# A two-helix minibinder against a CdiI immunity domain

The target is a CdiI immunity protein domain-containing protein from Bradymonadales, and the sequence used may represent just one domain.

Target sequence: MNSNTERPQSLLDRWADFIRDVARGYTFTIYDYENDLSIRDHLERMFVELNSDSVSALIQQRVEVLDDVYRRVTTFVESPPWKHSRDKSDLSWWWHRVPNKLVGDLAEDLKDL

The site is helical. On the target, Leu58, Val65, Val69 and their neighbours form a nonpolar strip bordered by charged residues, including Asp13, Arg62, Asp68 and Arg72. A 64-residue minibinder lays two helices across this surface.

Starting binder: MSEEKKEEILEELIELMEILSELLQMLKEKIANGEGVDFDIADRIFEVNAMFSEAYEEYMEVSQ

A model of the two together, with the target as the first chain:
């Protein structure tokens, strides 16, 4: 039994938690990072399904605030290092960003590229 | 009765969004001033986001 309303709240909380980790220093692997970053793809699909009522607008505004935090803790790259992105030319904007603070396994994995 | 509760929660959601917008502006100003990412402000954004999630769940329960 699936409830789409529970998935949107869980995705929003996970996006926020991921951004918190990036801001403080994301220490897990590049594969973990790609998996976490894909949460934003799922949120984008959720927006396609939402109606244009006032509650849906508030959800979109909340994501925009979180997105701005993500932009502030990351930097744009023309050629992102992610395996997910290697064969695609029309990536969403979040796939074009890498953390400003590079530590732990992610930092080591990015050196090997 | 249910409609009045929905309106109260919706008003709370709007107020929480106003707080989030102000906190984000404060974060942007700190970065623009060369102070970097202010983690106290970022933590407050994450806390208010959690409050929004809780209020939103209540809104959805009342709206069934």
């Amino acid at each position: 039994m699936n409830s789409n309303t529970e998935r949107p709240q869980s995705l929003l909380d996970r996006w926020a938690d991921f951004i918190r980790d990036v801001a403080r220093g994301y220490t897990f692997t590049i594969y973990d990072y790609e998996n976490d970053l894909s949460i934003r793809d799922h949120l984008e699909r959720m927006f396609v399904e939402l109606n244009s009522d006032s509650v849906s607008a508030l959800i979109q505004q909340r994501v925009e605030v979180l997105d701005d935090v993500y932009r502030r803790v990351t930097t744009f790259v023309e050629s992102p290092p992610w395996k997910h992105s290697r064969d695609k030319s029309d990536l969403s904007w979040w796939w074009h960003r890498v953390p400003n603070k590079l530590v732990g396994d992610l930092a080591e994995d990015l050196k090997d590229l | 009765m249910s409609e009045e509760k929905k309106e109260e929660i919706l008003e709370e959601l709007i107020e929480l969004m106003e707080i989030l917008s102000e906190l984000l502006q404060m974060l942007k100003e700190k970065i623009a001033n060369g102070e970097g990412v202010d983690f106290d402000i970022a933590d407050r954004i994450f806390e208010v986001n959690a409050m929004f999630s809780e209020a939103y769940e209540e809104y959805m329960e009342v709206s069934q």

All structures and effects on binding described here are computed, and none comes from a laboratory measurement. Each mutant is made from the best design so far and compared with it.

## The face of the binder's first helix

The L27F substitution replaces a binder leucine that rests on the target's Val69. With this change, the binder is predicted to bind more readily. Phe27 keeps that contact and reaches the target's Arg72, while the binder's Phe46 gains the target's Leu66. The ring probably fills the space more completely, and L27F is carried forward.

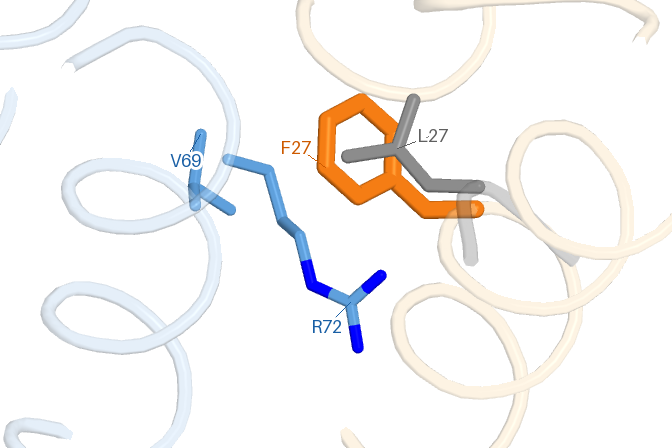
L27F beside the target's Val69 and Arg72, with the old side chain gray, the new one orange and target residues blue. The close-ups each come from a single predicted structure, whose polar contacts are dashed; the description keeps to bonds found in a majority of the models.

The binder's Ile14 only grazes the target's Leu58 in this design. The I14F mutant's modelled grip is looser than before. Phe14 does pack against Leu58, so contacts alone do not explain the loss, though a rigid ring may sit awkwardly here. Ile14 stays.

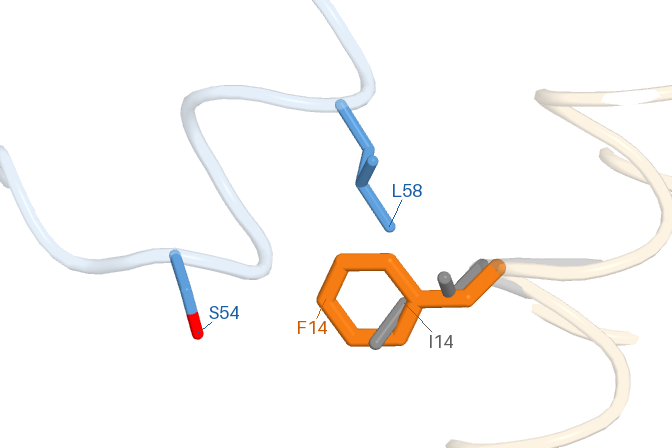
I14F with the target's Ser54 and Leu58.

K28I replaces a binder lysine that lies against the target's Arg72, close to its like charge. When it is applied, predicted binding weakens sharply. Ile28 still touches Arg72, but the binder's Leu20 loses the target's Arg62. Any relief from repulsion seems outweighed by placing a nonpolar group at a charged edge, and Lys28 is retained.

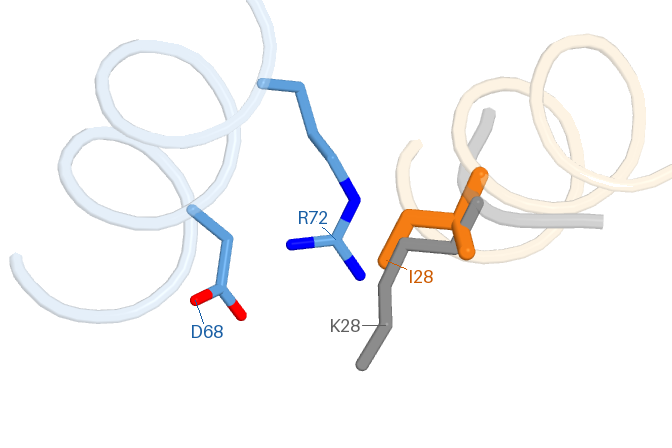
K28I with the target's Asp68 and Arg72.

L10F alters a binder leucine that just brushes the target's Ser54, Val55 and Leu58. The binder is now expected to bind far more readily. Phe10 packs against all three, although Leu20 again loses its contact with the target's Arg62. The larger side chain apparently closes a gap over a mostly nonpolar patch, and L10F joins L27F in the best design so far.

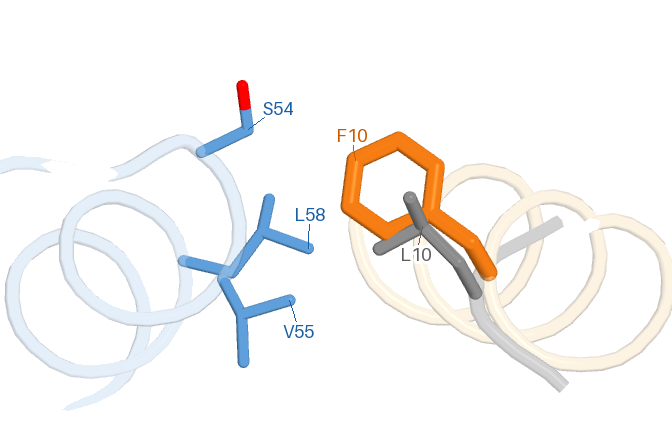
L10F with the target's Ser54, Val55 and Leu58.

The binder's Leu24 lies on the target's Val65 and Asp68. The L24I mutant's computed grip is about the same as before. Isoleucine reaches the same partners, suggesting that branching matters little here, and the substitution is not adopted.

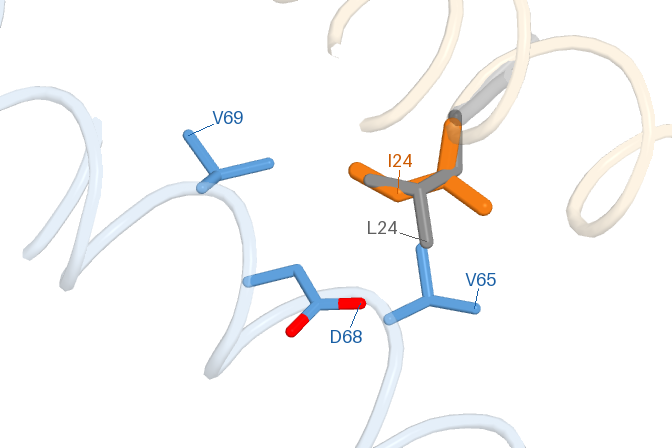
L24I with the target's Val65, Asp68 and Val69.

M17I replaces a binder methionine that spans the target's Leu58, Gln61 and Arg62. Binding should weaken, according to the prediction. Ile17 touches all three, and packing even increases elsewhere, so the contacts offer no clear cause. Methionine's flexible chain may simply follow this surface better, and it is kept.

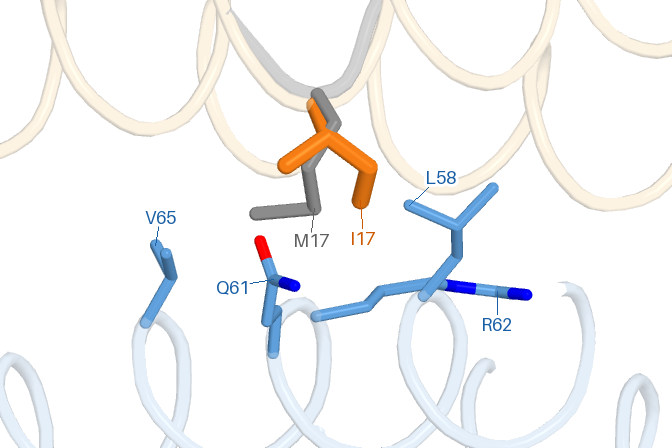
M17I with the target's Leu58, Gln61, Arg62 and Val65.

L24G removes the binder side chain that covers the target's Val65 and Asp68. The binder is predicted to bind much as before. Gly24 hardly reaches Val65, and the binder's Phe10 loses the target's Leu58, but its Leu20 now meets the target's Arg62 and Val65, and its Val37 meets Arg72. Such repacking may compensate; taken with L24I, the result suggests a permissive position. Leu24 remains.

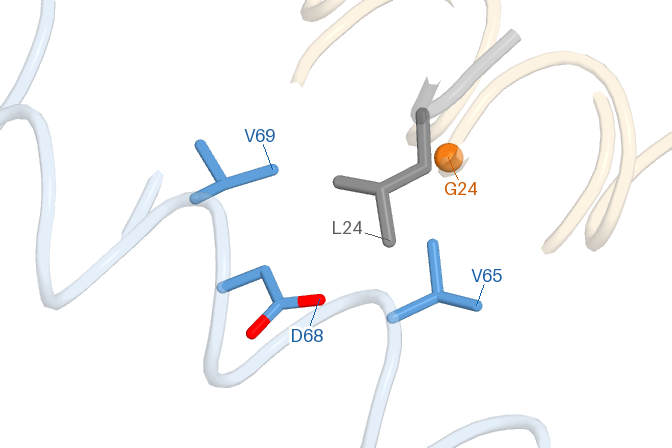
L24G with the target's Val65, Asp68 and Val69.

The binder's Phe27 sits against the target's Val69 and Arg72. The F27W mutant's modelled grip is much looser. Trp27 adds the target's Val73 to these partners, but the contact between the binder's Phe46 and the target's Leu66 disappears. The space plausibly suits one ring, with leucine underfilling it and tryptophan disturbing nearby packing. Phe27 is kept.

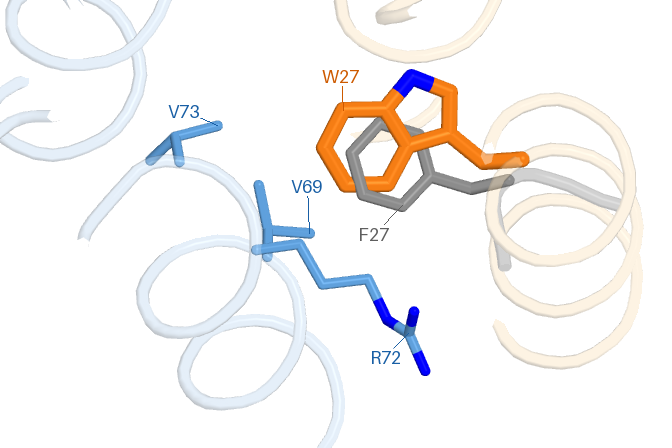
F27W with the target's Val69, Arg72 and Val73.

## The second helix and the flanks of the nonpolar strip

F39A truncates a phenylalanine on the binder's second helix that rests on the target's Ala23. Once it is applied, the association is expected to weaken. Ala39 makes no lasting contact, and the binder's Ile45 loses the target's Val69. The ring probably helps seat this end of the helix, and it stays.

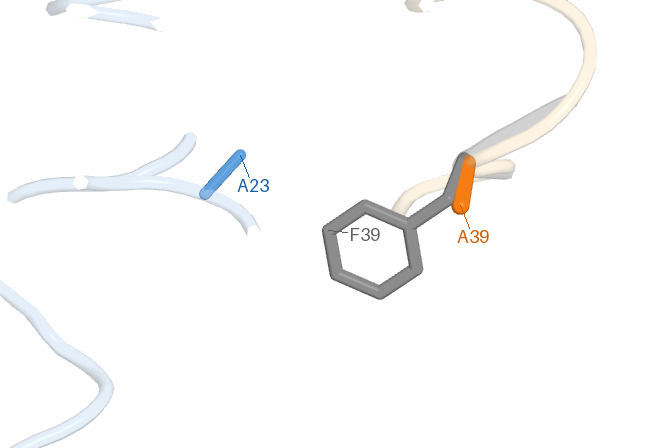
F39A with the target's Ala23.

On the first helix, L13S replaces a binder leucine in only glancing contact with the target's Leu58. The binder is predicted to bind far less readily. Ser13 is similarly marginal, while the binder's Met17 loses the target's Arg62. So large an effect suggests that leucine supports the binder's own packing, a role a small polar residue would fill poorly. Leu13 is retained.

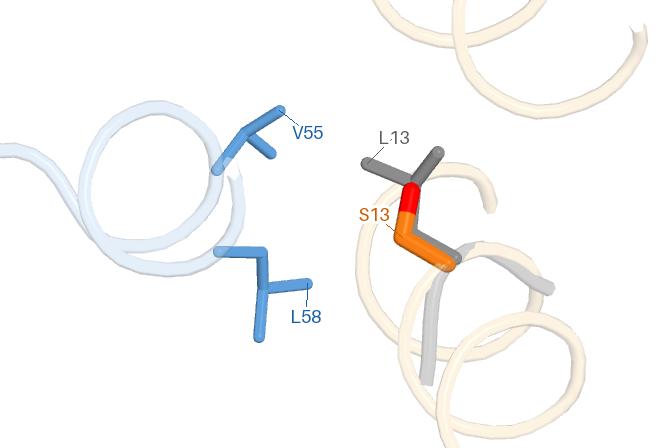
L13S with the target's Val55 and Leu58.

In the best design so far, the binder's Ile14 packs against the target's Leu58. The I14L mutant's computed grip is essentially unchanged. Leu14 preserves the contact, as might be expected of an equally sized aliphatic residue, and is not carried forward.

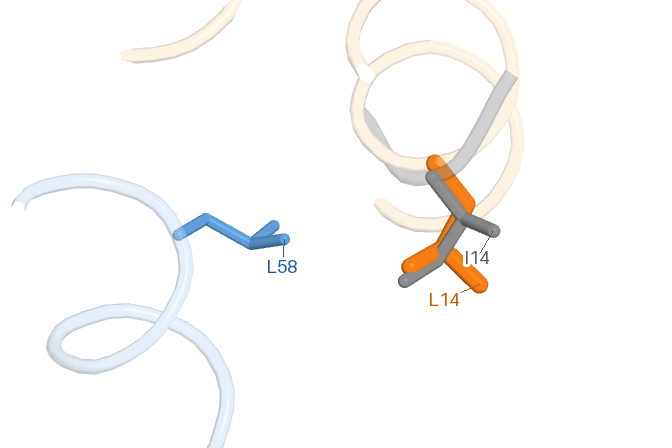
I14L with the target's Leu58.

Y56Q replaces a binder tyrosine that covers the target's Gln9, Val55 and Ile59. Predicted binding persists at about the same level. Gln56 gives up Val55, keeps the other two and hydrogen-bonds to the target's Arg62. Elsewhere, the binder's Leu13 settles onto the target's Leu58, and its Ser53 loses a hydrogen bond to Gln9. Gains and losses seem to cancel, and Tyr56 stays.

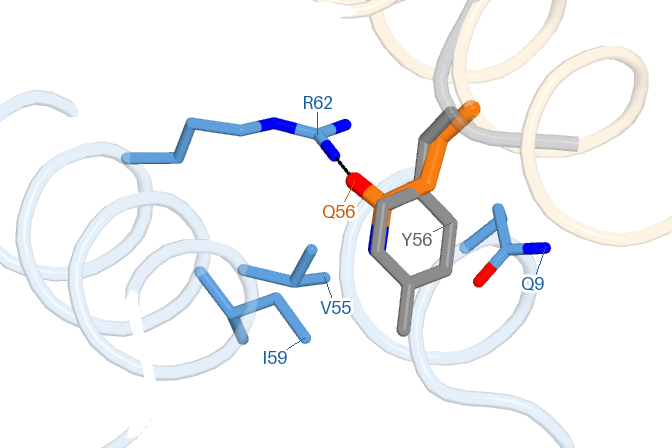
Y56Q with the target's Gln9, Val55, Ile59 and Arg62.

K28Q alters the binder lysine that lies against the target's Arg72 and here forms a salt bridge with its Asp68. The binder is expected to bind about as before. Gln28 sheds both the salt bridge and the repulsion, and hydrogen-bonds to Arg72. Set beside K28I, this suggests that polarity matters more than positive charge. Lys28 remains.

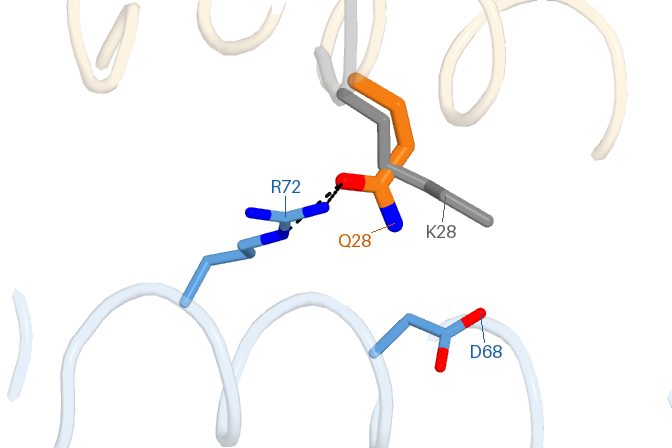
K28Q with the target's Asp68 and Arg72.

The binder's Ser53 hydrogen-bonds to the target's Gln9, Asp13 and Arg62. The S53Y mutant's predicted grip is far looser. The complex cannot be modelled with confidence, so no contacts can be assigned to Tyr53. A bulky ring probably cannot fit where serine nestles among polar partners, and Ser53 is kept.

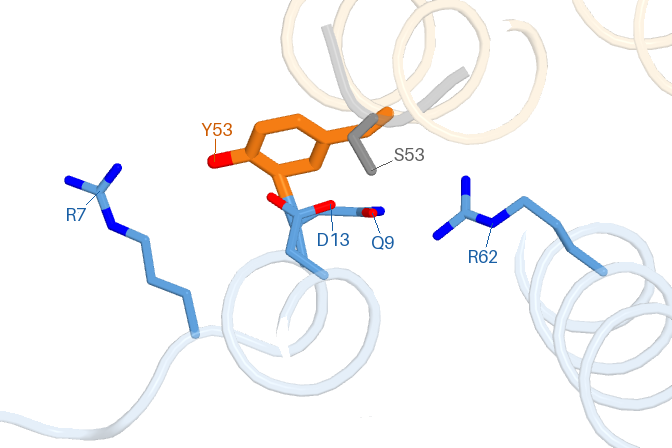
S53Y with the target's Arg7, Gln9, Asp13 and Arg62.

L13F changes the binder leucine that skims the target's Leu58. When it is applied, modelled binding weakens. Phe13 packs against the target's Val55 and Leu58, and the binder's Phe39 gains Arg24 on the target, so the contacts do not account for the decline. Together with L13S, the result points to a need for leucine's size and shape, and Leu13 stays.

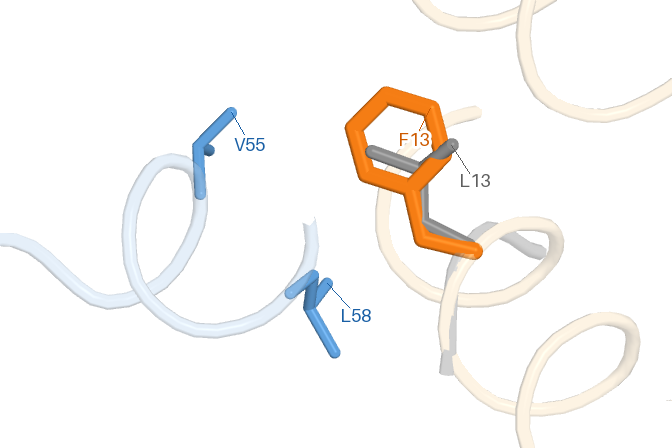
L13F with the target's Val55 and Leu58.

## Around the target's Arg62, Arg72 and Leu58

N49D alters a binder asparagine that hydrogen-bonds to the target's Asp13 and Arg62. The binder is now predicted to bind more readily. Asp49 forms a salt bridge with Arg62, and the backbone of the binder's Ser53 gains a hydrogen bond to the target's Gln9. The charge pair apparently outweighs the packing lost between the binder's Ile14 and the target's Leu58, and between its Phe46 and the target's Ala16 and Leu66. N49D is carried forward.

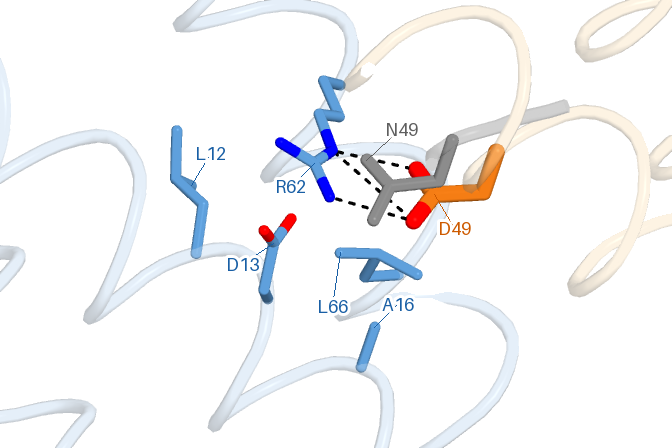
N49D with the target's Leu12, Asp13, Ala16, Arg62 and Leu66.

In this background, K28I again replaces the binder lysine that pairs with the target's Asp68 and lies against Arg72. The mutant's computed grip is much looser. Ile28 retains only the packing on Arg72. Since glutamine was tolerated without the salt bridge, the likelier cause is the loss of any polar group, and Lys28 is retained.

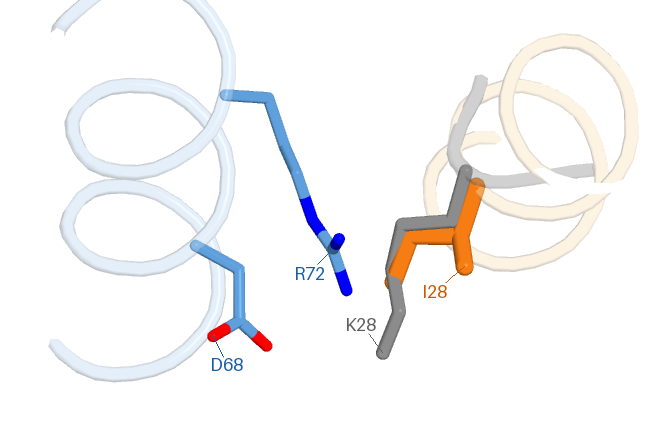
K28I in the Asp49 background, with the target's Asp68 and Arg72.

I14L is also revisited, with the binder's Ile14 now scarcely reaching the target's Leu58. Binding is expected to remain about the same. Leu14 restores the packing on Leu58, which suggests that this contact contributes little, and the substitution is not adopted.

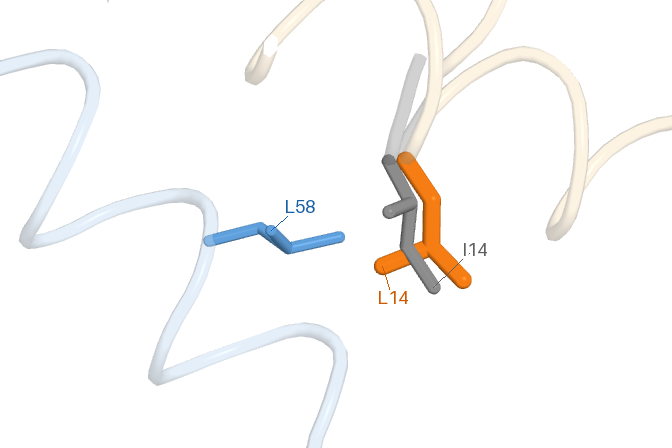
I14L in the Asp49 background, with the target's Leu58.

## Requirements of the site

The best design overall is L10F/L27F/N49D. It is predicted to bind far better than the starting binder, and its interface is modelled with confidence.

Final binder: MSEEKKEEIFEELIELMEILSELLQMFKEKIANGEGVDFDIADRIFEVDAMFSEAYEEYMEVSQ

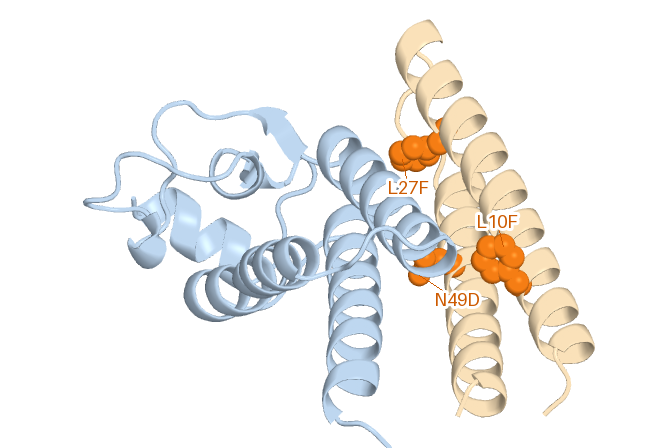
The final complex, with the target pale blue, the binder pale orange and side chains that differ from the start as orange spheres.

The predictions favor a binder phenylalanine at each end of the nonpolar strip: Phe10 on the target's Ser54, Val55 and Leu58, and Phe27 on its Val69 and Arg72. Between them, flexible Met17 is preferred to isoleucine, Leu13 appears to support the packing, and position 14 accepts isoleucine or leucine. On the binder's second helix, they favor the ring of Phe39 over the target's Ala23, a negative charge at 49 facing the target's Arg62, and a small hydrogen-bonding residue at 53 beside the target's Gln9 and Asp13. Binder position 28 should be polar, whereas 24 and 56 tolerate the substitutions tried.

Extra contact does not reliably improve predicted binding. In the binder, the predictions disfavor tryptophan at 27, phenylalanine at 13 or 14 and tyrosine at 53, as well as isoleucine at the charged edge around 28 and small replacements for Leu13 or Phe39.